# Designing a minibinder against a PilZ domain protein

How can a small protein grip a surface that mixes backbone hydrogen-bonding groups, oily side chains and negative charges? Polar groups that lose their water need new partners, while nonpolar ones need a close fit. This site on a PilZ domain-containing protein from an unclassified Janthinobacterium poses both problems.

Target sequence, possibly one domain of the protein: MQSQFYCTSIQDYGNQRLAIVRGAVSAGAVFPGMTLCMGLGDQVDVTFPISAVLDAGELLLDCDDQEGVDMLLAFAVAHEYLAIQA

Starting binder, 94 residues: SVRVIMDIDYIDDDGRPDRARFHLVFRGSEVTIDSDKGMRFSARIRRRDGKYEIVEIRFEGRPIEFVPVASPNPAPVILAIKRNLAAFIQRLHQ

Modelled complex:
């Protein structure tokens, strides 16, 4: 049960916890409580819970703290398909 | 904290291939590592000269060299954890 999201940009929300992922769902459905997976190859994923799906299809990710936000921004690659799992 | 999922292939105590999913949580220099099969590890990492290195690994709260004989033998999975954690840490420098 895996969904896909095509990411066009990622932004620090500015509250030391959340980030905004812009783009569009490209496969399946996406709901709050699912997990966005940032693949690093060789069966390793950095993961971020989705706290909200906004009206424009943007995702709010709960990165826990600024360390998590920084990690997301450091590994995120725009213009790629990202996996989302229940 | 930072959450990572690692799917690790290893050889079990009976010599059979097996696979476990590990959930890692990085909080500063500390890493907690829990598998879907009930194995629990922790690690301490250190940043030195812009690079991370593993300082210590524990299995169920004990340093790996002190694992009791009567417990499950984690030796093959310990090597897999060390290998995969080291590989992930090297990517943090890129």
């Amino acid at each position: 049960m895996q969904s896909q999201f095509y990411c066009t940009s990622i932004q620090d929300y500015g509250n030391q916890r959340l980030a905004i992922v812009r783009g569009a769902v490209s496969a399946g459905a996406v709901f709050p409580g699912m997990t966005l997976c940032m693949g690093l190859g060789d069966q390793v994923d950095v993961t971020f819970p989705i706290s909200a799906v906004l009206d424009a299809g943007e995702l709010l990710l709960d990165c826990d703290d600024q360390e998590g936000v920084d990690m997301l921004l450091a590994f995120a690659v725009a213009h790629e398909y990202l996996a989302i799992q229940a | 904290s930072v959450r990572v999922i690692m799917d690790i292939d290893y050889i079990d105590d009976d010599g059979r291939p097996d696979r476990a999913r590990f959930h890692l949580v990085f909080r500063g220099s500390e890493v907690t590592i829990d598998s879907d099969k009930g194995m629990r590890f922790s690690a301490r990492i250190r940043r030195r000269d812009g690079k991370y290195e593993i300082v210590e690994i524990r299995f169920e709260g004990r340093p790996i060299e002190f694992v009791p004989v009567a417990s499950p033998n984690p030796a093959p999975v310990i090597l897999a954890i060390k290998r995969n954690l080291a590989a992930f840490i090297q990517r943090l420098h890129q």

All structures and binding changes here are computed predictions, not observations. Each candidate makes substitutions in the running best, which is initially the starting binder.

## D7→G and R21→S

Q: Will the target be bound less tightly after D7→G and R21→S?

A: Yes, less tightly, the prediction says. Binder D7, in the first strand, pairs its backbone with target Q43, while R21, in the second, has no stable contact. The candidate cannot be placed reliably on the target. Glycine may loosen the strand, but neither substitution is tested alone.

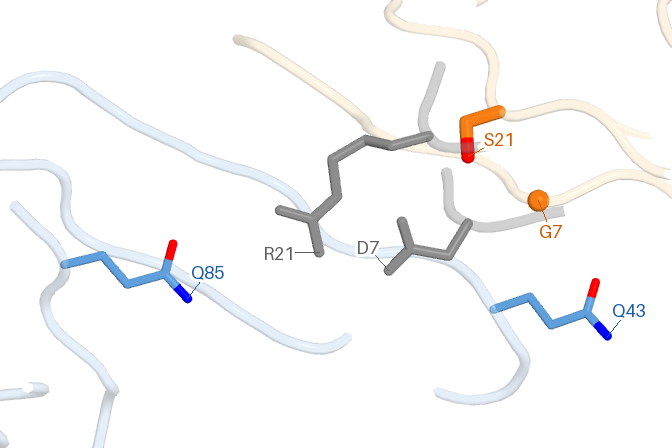
D7→G and R21→S with target Q43 and Q85, showing old side chains in gray, new ones in orange and target residues in blue. In every panel, a dashed line is a polar contact in that particular model; only those that persist from model to model count as bonds in the text.

## I5→S and F26→Y

Q: Is I5→S with F26→Y harmful or helpful?

A: Neither, apparently, for predicted binding. Serine keeps the backbone hydrogen bond to target D45 but loses isoleucine's packing against target T47. Either ring at binder position 26 only grazes target E67, and binder L92 leaves target F75. Backbone pairing may be position 5's main job.

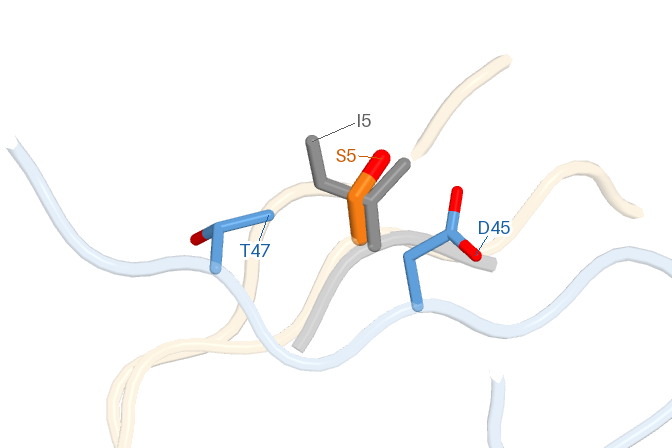
I5→S with target D45 and T47.

## R3→Q and R27→W

Q: Does the R3→Q, R27→W candidate weaken or strengthen the association?

A: It weakens the modelled association. Binder R3 pairs with the backbone of target T47, and binder R27 brushes target E67. Removing positive charges near an acidic surface could hurt, but there is no trustworthy pose to confirm this.

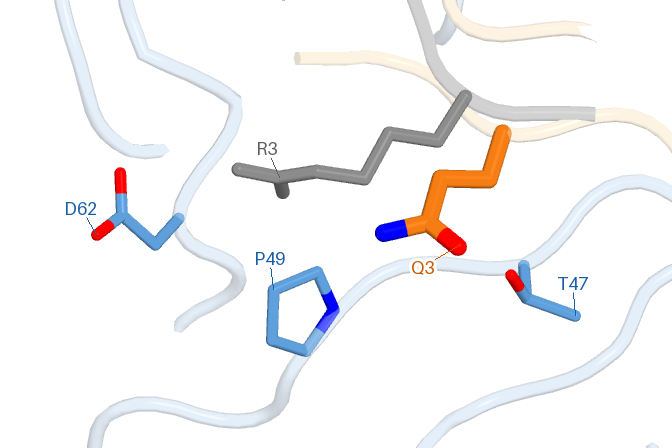
R3→Q with target T47, P49 and D62.

## R27→K and G28→S

Q: Are R27→K and G28→S likely to hurt the interaction?

A: No, it is predicted to stay about the same. Both positions, where the second strand becomes a loop, lose their glancing contact with target E67, and binder L92 leaves target F75. These contacts seem dispensable. The starting binder remains the running best.

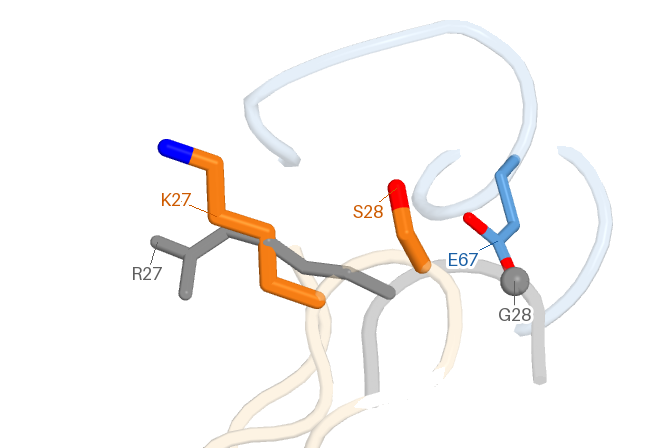
G28→S and R27→K with target E67.

## D34→E and Y52→W

Q: How do D34→E and Y52→W change binding?

A: They boost predicted binding, and both enter the running best. These positions, in the third and fifth strands, make no lasting target contact before or after, so the contacts do not explain the gain.

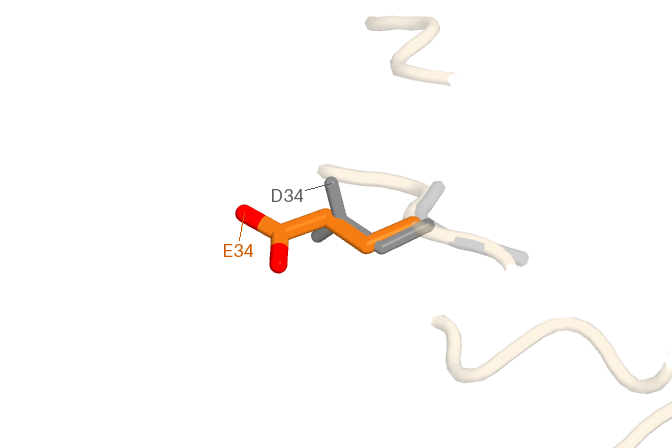
D34→E, with no target residue near enough to draw.

## V2→A and L92→H

Q: Will the target be held less tightly after V2→A and L92→H?

A: Yes, far less tightly in the model. Binder V2 rests against target E67 and M71, and L92, in the binder's helix, also meets M71. No dependable pose emerges. A smaller side chain and a more polar one may together leave this methionine poorly covered.

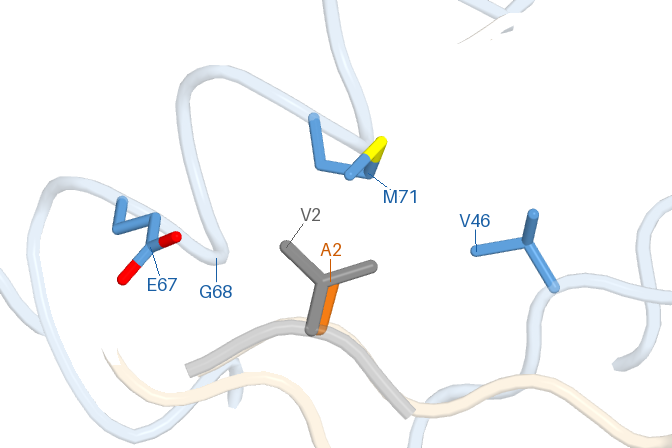
V2→A with target V46, E67, G68 and M71.

## R19→S and P72→A

Q: Is R19→S with P72→A harmful or helpful?

A: Helpful, the prediction suggests, and both are carried forward. In the second strand, serine gives up arginine's faint contact with target Q43. Binder loop position 72 has no persistent contact either way, leaving the improvement unexplained.

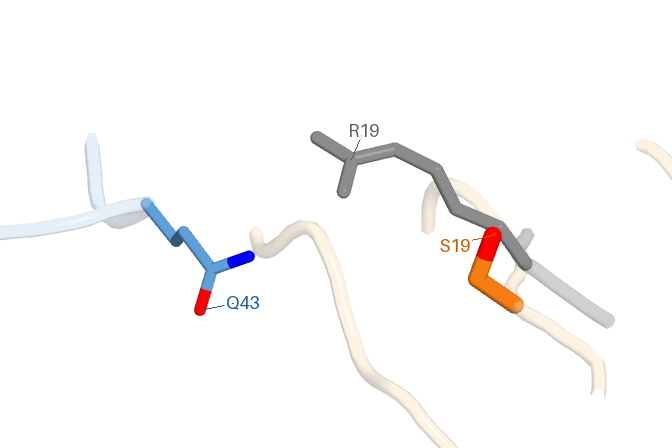
R19→S with target Q43.

## R3→Q and D7→Q

Q: Do R3→Q and D7→Q weaken or strengthen the association?

A: They are predicted to weaken it greatly. Backbone bonds to target T47 and Q43 survive, but binder position 3 trades packing against target P49 for T47, and the binder shifts. Binder V4, F26 and F88 gain contacts with target V46, M71 and F75 respectively, while V2 leaves target E67 and I5 leaves target T47. The original charged residues may help position the strand.

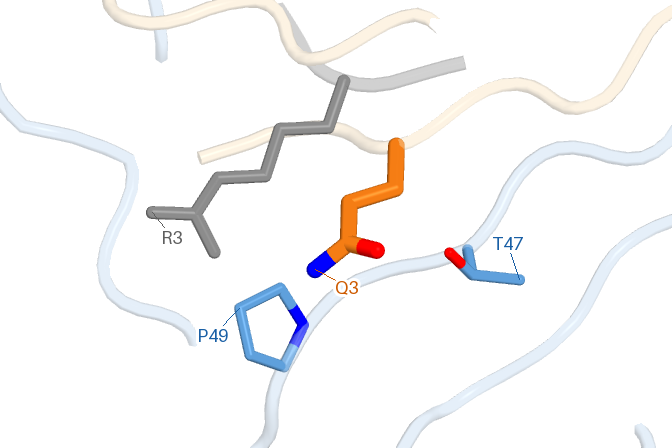
R3→Q with target T47 and P49.

## D7→S

Q: Is D7→S likely to hurt the interaction?

A: Yes, it is expected to hurt. Serine preserves the backbone bond to target Q43 but no longer nestles against that residue. This lone substitution suggests that aspartate's side chain contributes through its shape, its charge or both.

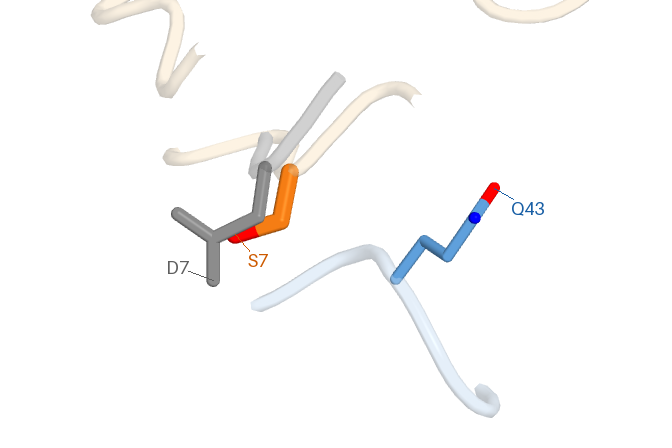
D7→S with target Q43.

## M6→E and R91→S

Q: What do M6→E and R91→S do to binding?

A: They erode computed binding. Binder M6 lies against target V44, whereas glutamate only skims target Q43, V44 and D45. In the helix, serine loses arginine's hydrogen bond to the target L40 backbone and its packing against L40 and F75. The binder sits differently, plausibly because both substitutions remove nonpolar contact.

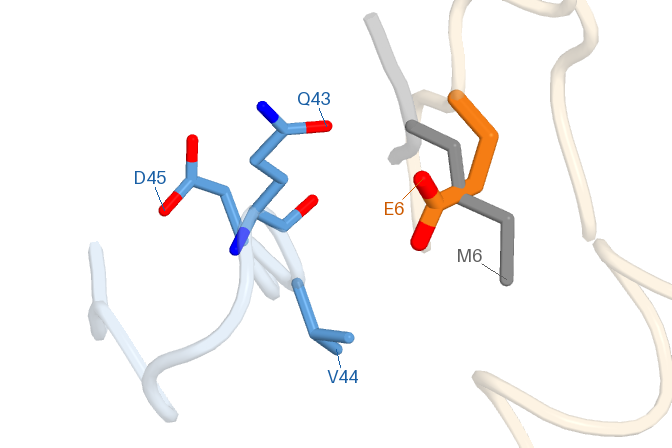
M6→E with target Q43, V44 and D45.

## S19→R and W52→Y

Q: Will the target be bound less tightly after S19→R and W52→Y?

A: Yes, predicted binding is weaker. Both restore starting residues: arginine again grazes target Q43, and position 52 still lacks a stable contact. At least one of binder S19 and W52 therefore seems useful, although the contacts do not show why.

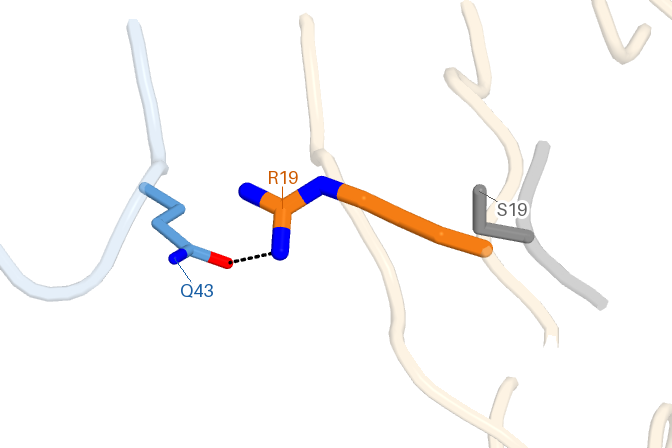
S19→R with target Q43.

## D7→E and L92→I

Q: Is D7→E with L92→I harmful or helpful?

A: Harmful, according to the model. Glutamate retains aspartate's charge and its contacts with target Q43, while isoleucine keeps target M71 and adds F75. The contacts offer no clear cause, and either substitution could be responsible.

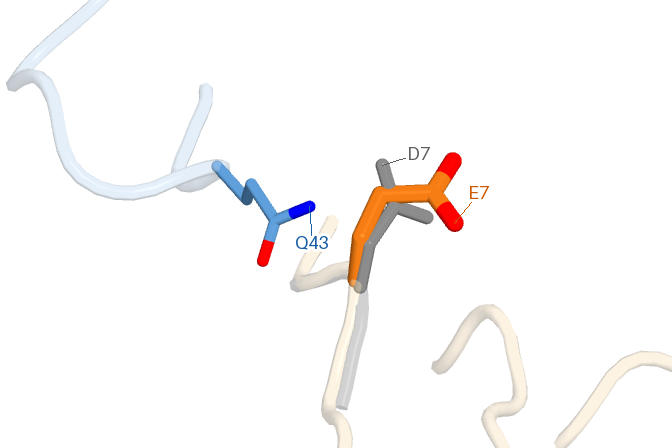
D7→E with target Q43.

## R27→I and L92→R

Q: Does the R27→I, L92→R candidate weaken or strengthen the association?

A: It sharply weakens the predicted association. In the running best, binder R27 forms a salt bridge with target D64, which isoleucine cannot make. The new R92 bridges to target E67 and still meets M71. The lost bridge, or the cost of placing charge beside methionine, may outweigh that gain.

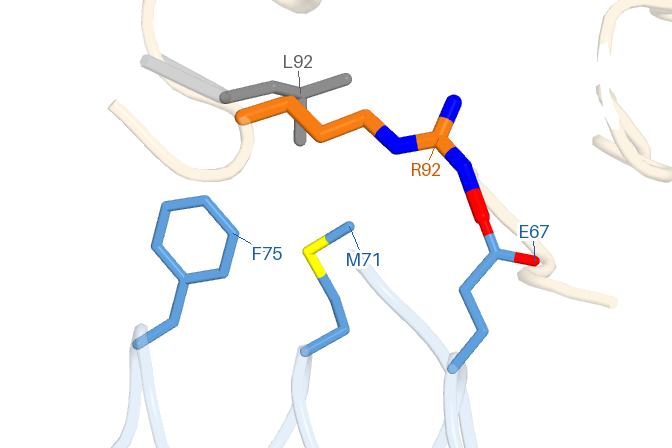
L92→R with target E67, M71 and F75.

## E30→G

Q: Is E30→G likely to hurt the interaction?

A: No, it is predicted to help greatly, and it joins the running best. This third-strand position has no consistent target contact before or after, yet the binder shifts. Binder S1 gains backbone pairing with target C63, and V2 moves from target E67 to F48 and G68. Binder R3 leaves target P49, and F88 leaves target L40. Removing a negative charge may ease repulsion from the acidic site, or glycine may let the sheet adjust.

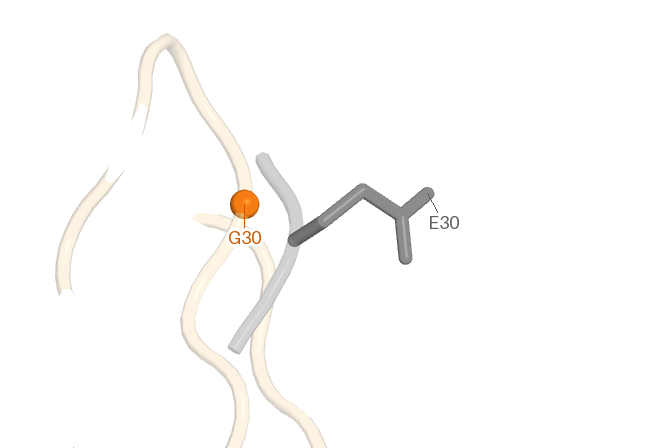
E30→G, with no target residue near enough to draw.

## I5→V and I45→L

Q: How do I5→V and I45→L change binding?

A: They leave predicted binding about as it is, and neither is kept. Valine maintains the backbone bond to target D45, as serine did. In the fourth strand, leucine loses only a marginal contact with target M71.

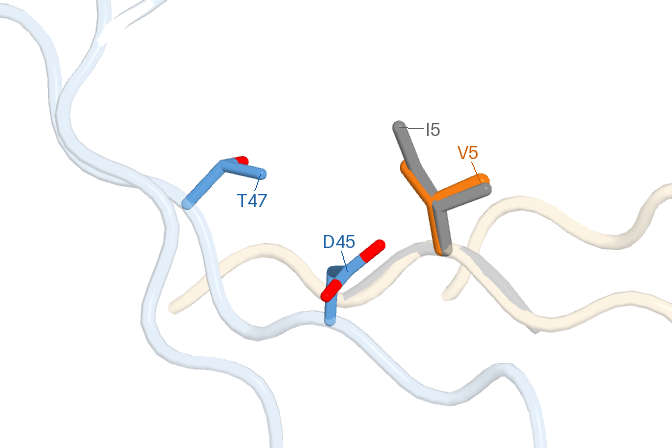
I5→V with target D45 and T47.

## R47→P and A75→K

Q: Will the target be held less tightly after R47→P and A75→K?

A: No, about equally tightly in the model, so the running best stands. Proline drops the fourth strand's light contact with target D70, and binder S1 loses its pairing with target C63. In the helix, lysine meets target L40 and F75 as alanine does, perhaps through its hydrocarbon stem.

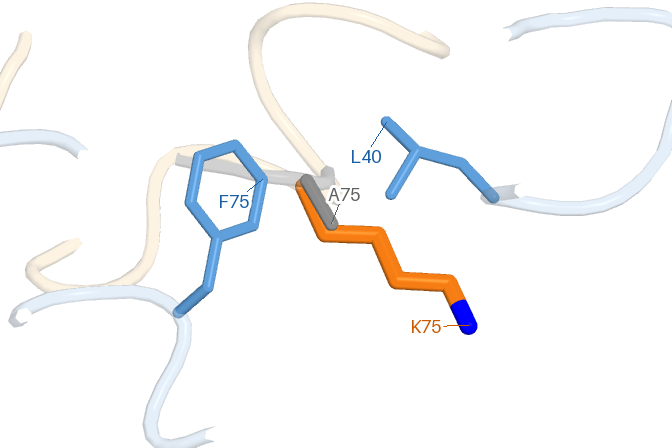
A75→K with target L40 and F75.

## What this target wants from a binder

The overall best is the E30→G candidate, which also carries R19→S, D34→E, Y52→W and P72→A. Its interface is confidently modelled, and its predicted binding is far better than the starting binder's.

Final sequence: SVRVIMDIDYIDDDGRPDSARFHLVFRGSGVTIESDKGMRFSARIRRRDGKWEIVEIRFEGRPIEFVPVASANPAPVILAIKRNLAAFIQRLHQ

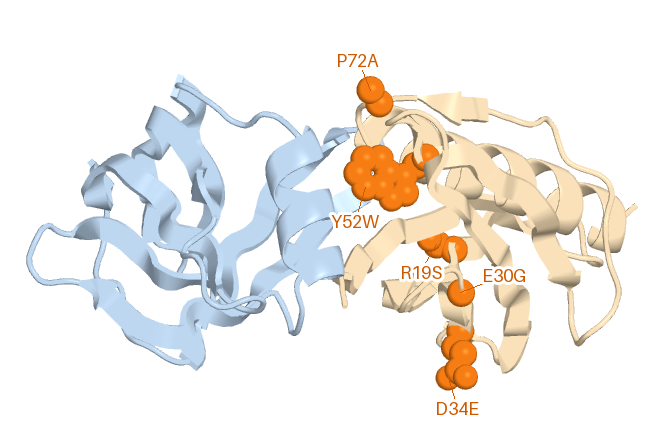
The whole final complex, with the target pale blue, the binder pale orange and side chains that differ from the start as orange spheres.

The predictions favor a binder strand that pairs with the target's backbone: R3 with target T47, I5 with D45, and D7 with Q43. Position 5 tolerates serine or valine in the pairs tried, while aspartate fares best at 7. Nonpolar side chains lie in between, with binder V2 against target F48, G68 and M71, V4 against target V46, and M6 against target V44.

They also favor nonpolar cover for target L40, M71, A74 and F75, supplied in the final pose by binder F26, W52, P74, A75 and I78. Polar contacts complete the interface: binder D9 bonds to target Q43, N73 bonds to the backbone of target F75, and K82 forms a salt bridge with target D42. Away from direct contact, glycine is strongly preferred to glutamate at binder position 30.

The predictions argue against replacing binder D7. They also discourage shrinking V2, putting an acid at 6, removing arginine at 3 or 91, and placing histidine or arginine at 92, although these cautions rest on paired substitutions whose separate effects are unknown.